# Editing a minibinder against a Mesorhizobium N-acetyltransferase

The starting design is a 79-residue minibinder that meets its target with a strand, a helix and a C-terminal tail. The target is an N-acetyltransferase, or possibly one domain of it, from an unclassified Mesorhizobium. Every structure and binding outcome described here is computed, and none is measured.

Target sequence: MVQQLTDPSVGLTSFQQALGDGEISPVRCKLDPDLYVLVDEPAGTPRFTYARIEEDGTVTAIAILAIVEPMEGLPCFQLGYAVPEQYRNQGRAKKVVKAALAEHQHGFANANVHTFYVEAVVGADNPISQAVAAATISDQPEAGSDKFAEVPVLQYVRKFEPAGG

Starting binder sequence: MIRTYRVDVTINGKNVRIDILVRKDGDESAPPFAVTNLETDPDAELTADDLPEIMVTILNEMEALAEAGEFVFRRSIRR

Modelled complex:
Amino acid sequence: MVQQLTDPSVGLTSFQQALGDGEISPVRCKLDPDLYVLVDEPAGTPRFTYARIEEDGTVTAIAILAIVEPMEGLPCFQLGYAVPEQYRNQGRAKKVVKAALAEHQHGFANANVHTFYVEAVVGADNPISQAVAAATISDQPEAGSDKFAEVPVLQYVRKFEPAGG
Amino acid sequence: MIRTYRVDVTINGKNVRIDILVRKDGDESAPPFAVTNLETDPDAELTADDLPEIMVTILNEMEALAEAGEFVFRRSIRR
Repeated sequence: MVQQLTDPSVGLTSFQQALGDGEISPVRCKLDPDLYVLVDEPAGTPRFTYARIEEDGTVTAIAILAIVEPMEGLPCFQLGYAVPEQYRNQGRAKKVVKAALAEHQHGFANANVHTFYVEAVVGADNPISQAVAAATISDQPEAGSDKFAEVPVLQYVRKFEPAGG
Repeated sequence: MIRTYRVDVTINGKNVRIDILVRKDGDESAPPFAVTNLETDPDAELTADDLPEIMVTILNEMEALAEAGEFVFRRSIRR
């Protein structure tokens, strides 16, 4: 049975509630002043959750990068993203994903991990999420499915490596 | 079937302790790999500058445990 490690919409709701209850303390990212990051391991899989948090505590977008099986011997992170309904159709998913990927690459470069993969696995029936993945990861997805999941998906894969060298 | 590990490392001048639990054969009701504790010195705090190196440490432990047969990475998709 294979499925996405965490439903991003559930991750968004859980993050917002935990933040409001004082149960988590995300830290400010280095590049984007309005982006915050949290490291946790729901369901036993370590992940980074990048969140756009307004001054009043409202979470307007998240991007999740969770550790999955290495790809071609390099670290691989599965991307998820979500935007609250009232904030949709404003390009927020695309923006938060681009910002999170920049933070992720920057942070891991400082930890001497200069190359890694990011994959997004999106349902074949989800054109909104497909458009975000196409704009942020790859415009050349591969069709696939899990033998046990029964759901057709598109896999978007991007290799991150040092700019200029 | 259940093993616990403790990793002590120095990150940005701080001692960081990472407690890890693994299940070799995977129990449907429990995660195969979990970070059960993450802490640093009592007079210090973990910051955003620490997180990538902490995750690299965790990733290196996951890879080492998988190579030793103690844990199996989850697959994202089958092609």

On the binder's third strand, P31, F33 and V35 lie against target G44, P46 and E41, respectively. The helix presents L51, M55, V56, I58, L59 and M62 to a largely hydrophobic surface that includes target V39, P46, F48, I67 and F108, while binder D49 forms a salt bridge with target K30. In the tail, F73 covers target V68, E69 and P70, and I77 meets target V153 and Q155. Binder R75 and R79 pair with target E69 and E142.

Each mutant is made from, and compared with, the parent sequence, meaning the best design so far. Residues belong to the binder unless marked as the target's.

## V35L/R75I

V35L/R75I is predicted to weaken binding, so the starting design remains the parent sequence. There, V35 on the strand touches target E41, and R75 in the tail forms a salt bridge with target E69. The mutant cannot be placed reliably, leaving its contacts unknown. Isoleucine cannot supply that charge pair, a plausible cost, although the larger side chain at 35 may also contribute.

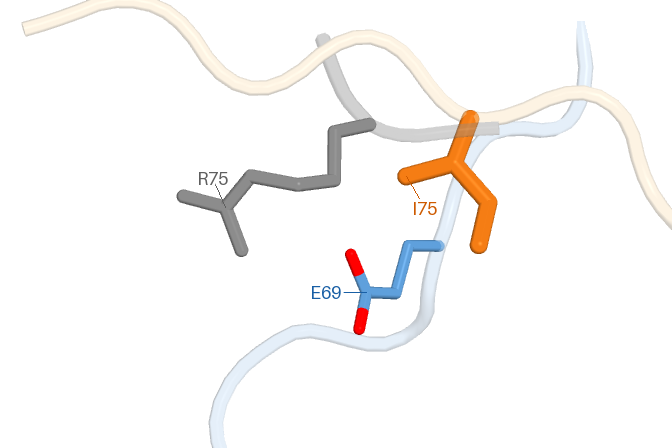
R75I beside target E69, with the old side chain in gray, the new one in orange and the target in blue. Here and below, any dashes link polar atoms that lie close in one sampled model; a bond that most other predictions lack is treated as absent in the text.

## D49Q/M55I

The helix edits D49Q/M55I give a predicted loss and are dropped. In the parent sequence, D49 pairs with target K30, and M55 reaches target V39, P46, R47, F48, I67 and F108. No dependable arrangement emerges for the mutant. Glutamine removes the charge, and branched isoleucine may fit poorly where flexible methionine lay, but this pair does not separate the two effects.

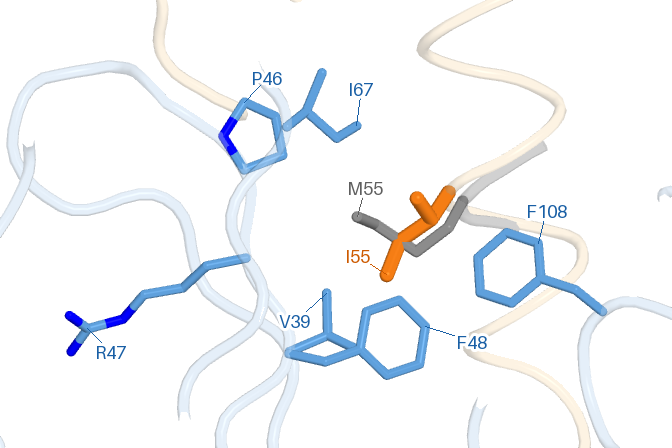
M55I overlaid on the parent sequence's pose, with target V39, P46, R47, F48, I67 and F108.

## I77F

With I77F alone, predicted binding is stronger. Phenylalanine keeps this tail position's contacts with target V153 and Q155 and extends to target E142, A143 and G144. Its broad ring probably covers these strands better than isoleucine does, helped by the lack of a side chain on target G144. Elsewhere, A34 gains target G44 and S76 gains target F148, while M62 leaves target P46. I77F enters the parent sequence.

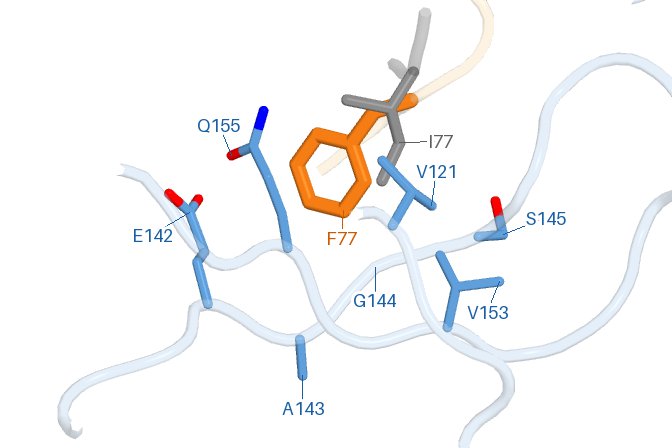
I77F among target V121, E142, A143, G144, S145, V153 and Q155.

## L51F/M62Y/R78E/R79E

L51F/M62Y/R78E/R79E brings a large predicted loss and is not kept. Beforehand, L51 rests on target V37, V39 and F48, and M62 on target I67. In the tail, R78 touches target K147 and shares a backbone hydrogen bond with target S145, while R79 pairs with target E142. The mutant's position is uncertain. Aromatic rings could crowd the helix face, and E79 could repel its former partner.

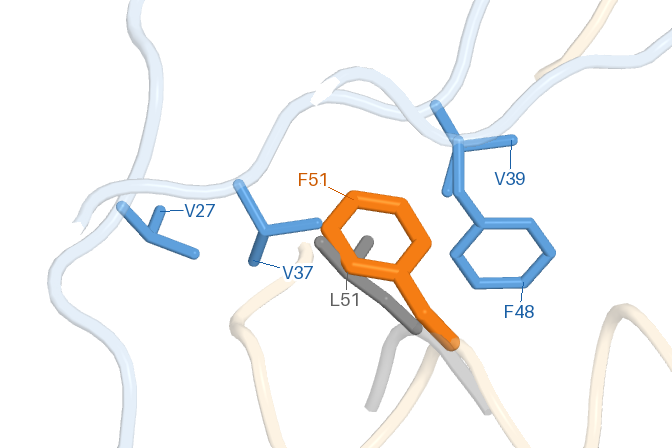
L51F with target V27, V37, V39 and F48.

## M62L/F77S

Predicted binding is much weaker for M62L/F77S, and the parent sequence stands. L62 no longer holds target I67, and S77 keeps none of the ring's contacts around target G144 and V153. The binder shifts, gaining tail contacts with target E69 but losing helix contacts with target R47, F108 and P46. Serine seems too small to replace the ring, though the edit at 62 may share the blame.

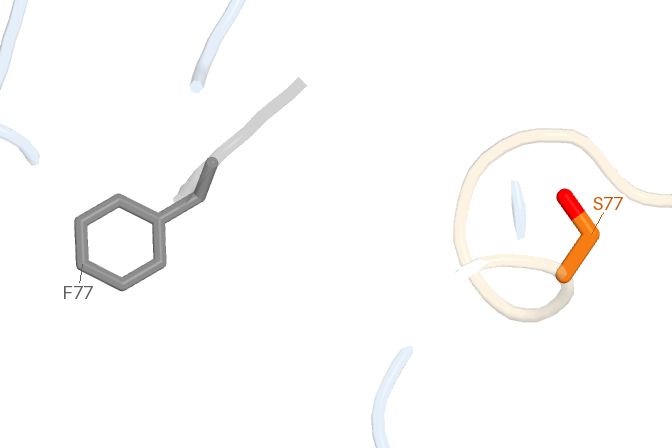
F77S, with the earlier binder overlaid on the mutant's pose.

## P32Y/F33L

P32Y/F33L, on the third strand, is predicted to strengthen binding, and both edits carry forward. L33 settles against target G44, which F33 only grazed, while position 32 has no stable target contact before or after. E53 gains target A111, M62 regains target P46 and F73 adds target I67, but A34 and V35 lose contacts. Replacing proline may let the strand adjust, although the contacts offer no clear explanation.

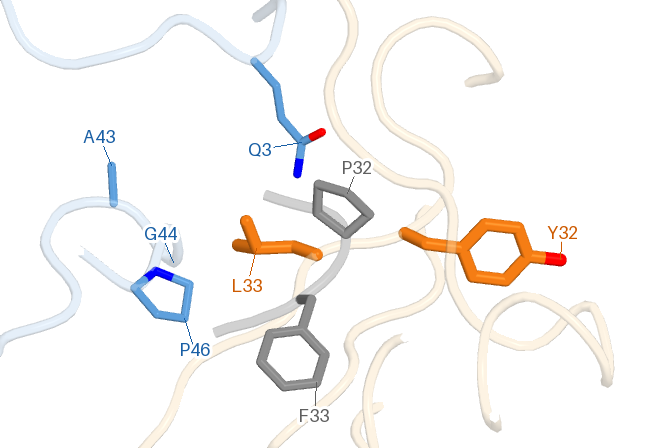
F33L and P32Y near target Q3, A43, G44 and P46.

## T4Y/L33F/A66S/F77I

For T4Y/L33F/A66S/F77I, predicted binding is weaker, and the mutant is set aside. Position 4 on the first strand and position 66 on the helix make no lasting target contact in either form. Residue 33 trades target G44 for P46. I77 retains only target Q155 from the ring's patch, and S76 loses target F148. Given the earlier result for I77F alone, removing the ring is the likeliest cause.

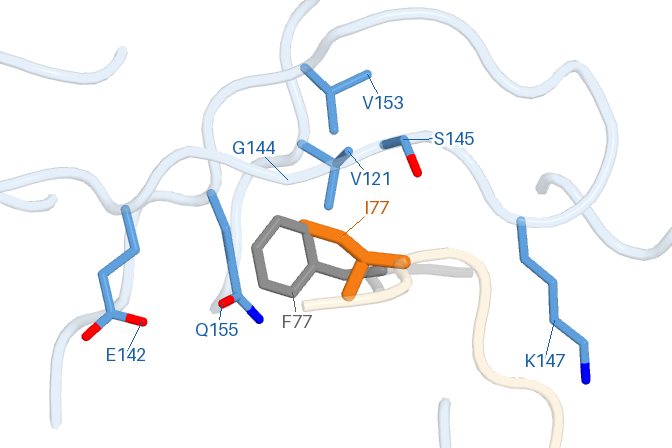
F77I with target V121, E142, G144, S145, K147, V153 and Q155.

## L33F/P52A/R74P/S76E

L33F/P52A/R74P/S76E yields a predicted gain and becomes the parent sequence. On the strand, F33 lies against target P46 and makes a backbone hydrogen bond with target G44. In the helix, A52 keeps target G107 but not F108. In the tail, P74 gives up arginine's hydrogen bonds to target A43 and T45, nestles against target L5, T45 and V68, and preserves the backbone bond with target E69.

E76 retains serine's hydrogen bonds to target Q78 and K147 and its contact with target F148. It also reaches target V121 and D146, despite sharing the latter's negative charge. A tail stiffened by proline and a longer reach at 76 could both help, but no edit is isolated.

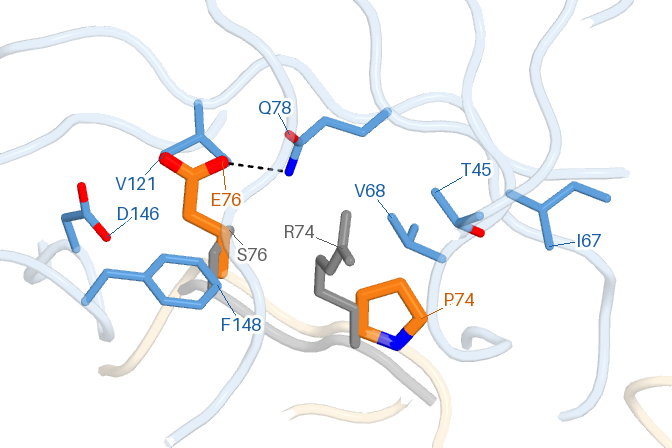
S76E and R74P with target T45, I67, V68, Q78, V121, D146 and F148.

## L46G/L51Y/L59F/R75Y

L46G/L51Y/L59F/R75Y is predicted to weaken binding greatly and is discarded. In the parent sequence, loop residue L46 brushes target V27, L51 meets target V27, V39 and F48, and L59 meets target I67 and P75. R75 pairs with target E69. The mutant has no trustworthy placement. As in earlier losses, bulkier helix residues or the missing arginine may be responsible, and glycine could also loosen the loop.

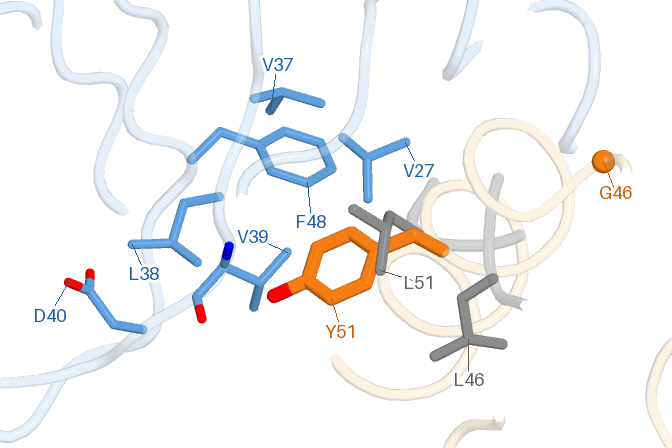
L51Y and L46G overlaid on the parent sequence's pose, with target V27, V37, L38, V39, D40 and F48.

## S29Y/F77R

A large predicted loss follows S29Y/F77R, so neither edit is kept. Strand position 29 loses only a faint contact with target M1 and V2. R77 merely skims target S145, abandoning the patch that phenylalanine covered, and R78 loses its backbone bond to that same serine. Position 77 is the more likely cause, suggesting that a long, charged side chain cannot stand in for a flat hydrophobic ring.

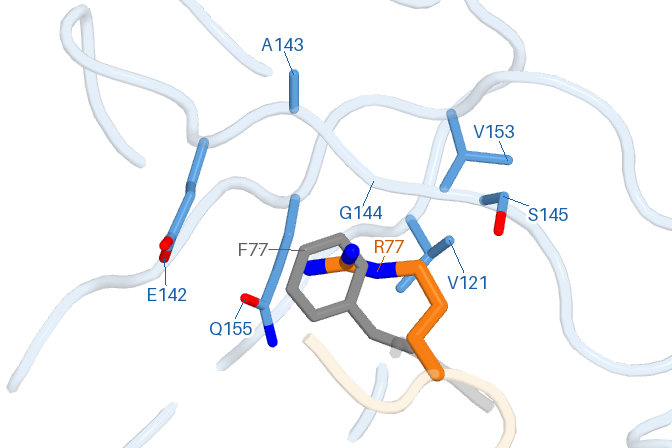
F77R with target V121, E142, A143, G144, S145, V153 and Q155.

## P31L/A44S

P31L/A44S makes predicted binding much stronger, and both edits join the parent sequence. P31 only brushed target V2 and Q3, whereas L31 forms a backbone hydrogen bond with target G44, in place of the one from F33. E28 now reaches target V2 and Q3, and A30 reaches target G44, although M55 loses target I67 and F108.

Unlike proline, leucine has a backbone NH to donate, which may help the strand align with the target loop. Binder loop position 44 has no stable target contact either way, but an indirect contribution remains possible.

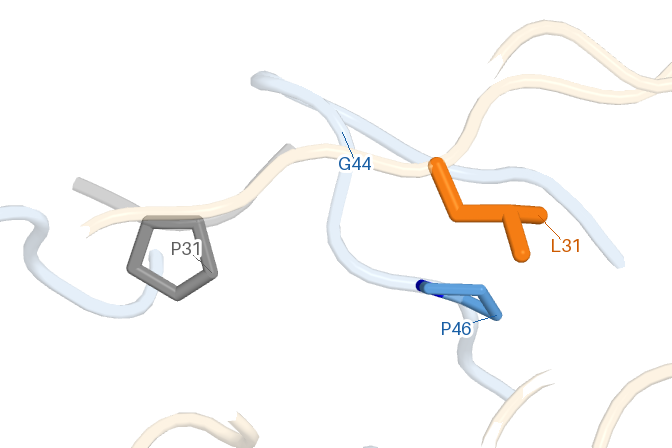
P31L near target G44 and P46, with the earlier binder overlaid on the mutant's pose.

## I58W/E76D

I58W/E76D is predicted to weaken binding sharply and is left behind. W58 touches target P46 from the helix, as isoleucine did. D76 keeps the hydrogen bonds to target Q78 and K147 but loses target V121, and now sits near target E119 as well as D146. The strand contacts of E28 and A30 also disappear. The shorter acid may suffer more repulsion with less packing, or tryptophan's bulk may disturb the fit.

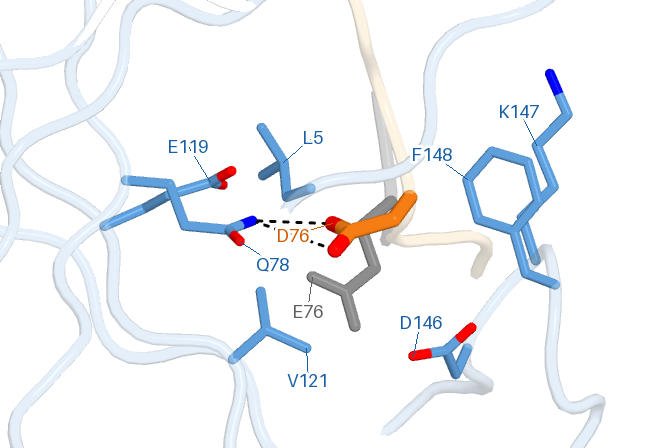
E76D with target L5, Q78, E119, V121, D146, K147 and F148.

## E28M

E28M leaves predicted binding about the same, and the parent sequence keeps glutamate. Methionine retains this strand position's contacts with target V2 and Q3 and adds target M1. Chain ends are often mobile, which may explain why extra contact at the target's N-terminus counts for little.

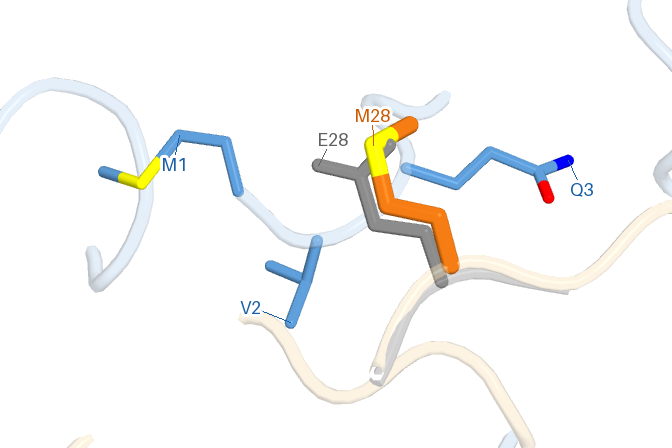
E28M beside target M1, V2 and Q3.

## Y32R/A48G

The result for Y32R/A48G is a predicted loss, and neither edit carries forward. Y32 by now lies across target E41, A43 and G44, of which arginine keeps only the first. A48 touches target K30, whereas G48 just grazes target V27. E28 and A30 lose their packing too. The ring may help seat the strand, and glycine may destabilize the helix.

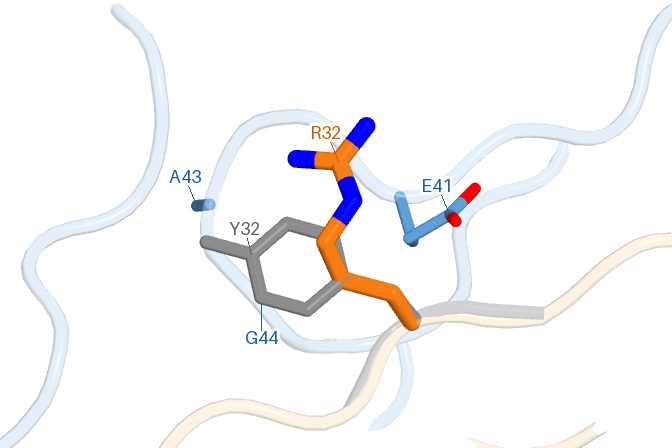
Y32R with target E41, A43 and G44.

## D49L

Predicted binding is essentially unchanged by D49L, which is not adopted. Aspartate's salt bridge with target K30 and hydrogen bond to target N110 give way to leucine resting against that asparagine, and E28 loses target V2. The polar pairings appear dispensable, or the new packing offsets them. This points toward M55I as the cost in D49Q/M55I, without proving it.

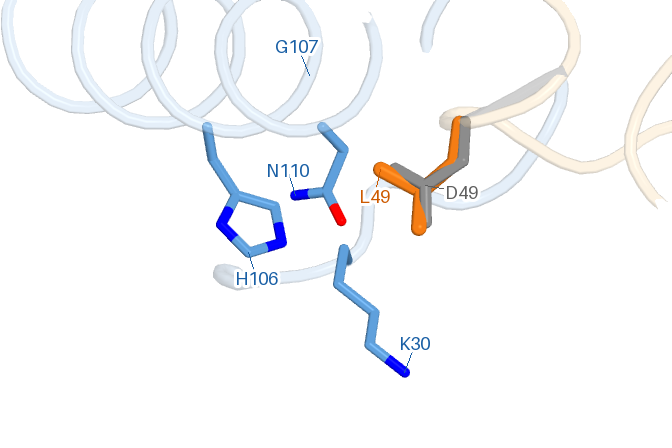
D49L with target K30, H106, G107 and N110.

## L46F/E53K/M55K/R75Q

With L46F/E53K/M55K/R75Q, predicted binding is far weaker, and the parent sequence is retained. Before the edits, L46 lightly touches target V27, E53 meets target A111, M55 lies on target V39, P46, R47 and F48, and R75 pairs with target E69. No reliable complex is obtained afterward. Lysine at 55 would press a charge into a mostly hydrophobic patch, and glutamine at 75 cannot form the salt bridge. Both are plausible causes, though the other edits may matter too.

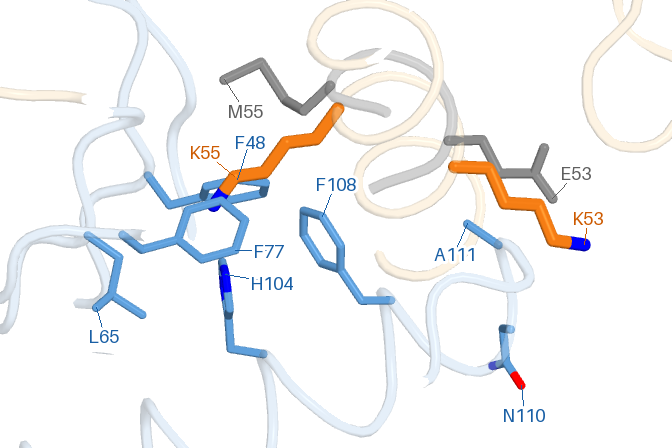
M55K and E53K overlaid on the parent sequence's pose, with target residues F48, L65, F77, H104, F108, N110 and A111.

## P31L/P32Y/A44S/P52A/R74P/S76E/I77F

The best design overall is the parent sequence reached with P31L/A44S, which also carries P32Y, P52A, R74P, S76E and I77F. Position 33 is back to its original phenylalanine. Predicted binding is much stronger than for the starting design, and the interface is modelled with confidence.

Final binder sequence: MIRTYRVDVTINGKNVRIDILVRKDGDESALYFAVTNLETDPDSELTADDLAEIMVTILNEMEALAEAGEFVFPREFRR

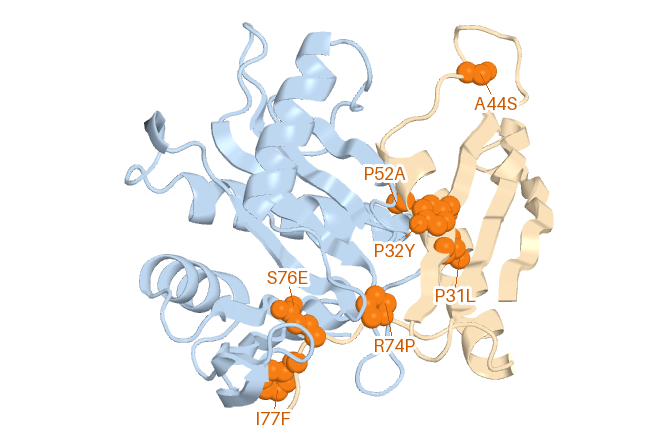
The whole final complex, with the target in pale blue, the binder in pale orange and side chains that differ from the start as orange spheres.

## What this target wants from a binder

In the tail, the predictions most clearly favor phenylalanine at 77, covering the target strands around G144 and V153. Isoleucine does less well, and mutants carrying serine or arginine there show large predicted losses. Combined edits give more tentative support to proline at 74, glutamate over aspartate at 76, and arginines at 75 and 79 facing target E69 and E142.

Along the third strand, they favor a backbone able to hydrogen bond with target G44, with leucine and tyrosine replacing the prolines at 31 and 32. On the helix, they favor aliphatic residues and methionine at 51, 55, 58, 59 and 62, against the hydrophobic surface around target V39, P46 and I67. Positions 28 and 49 each accept a hydrophobic replacement with little predicted effect.

The edits to avoid appear to be aromatic rings on that helix face, lysine or isoleucine at 55, and removal of the tail's salt bridges. Each occurs only alongside other edits, so these cautions are less certain than the predicted preference for phenylalanine at 77.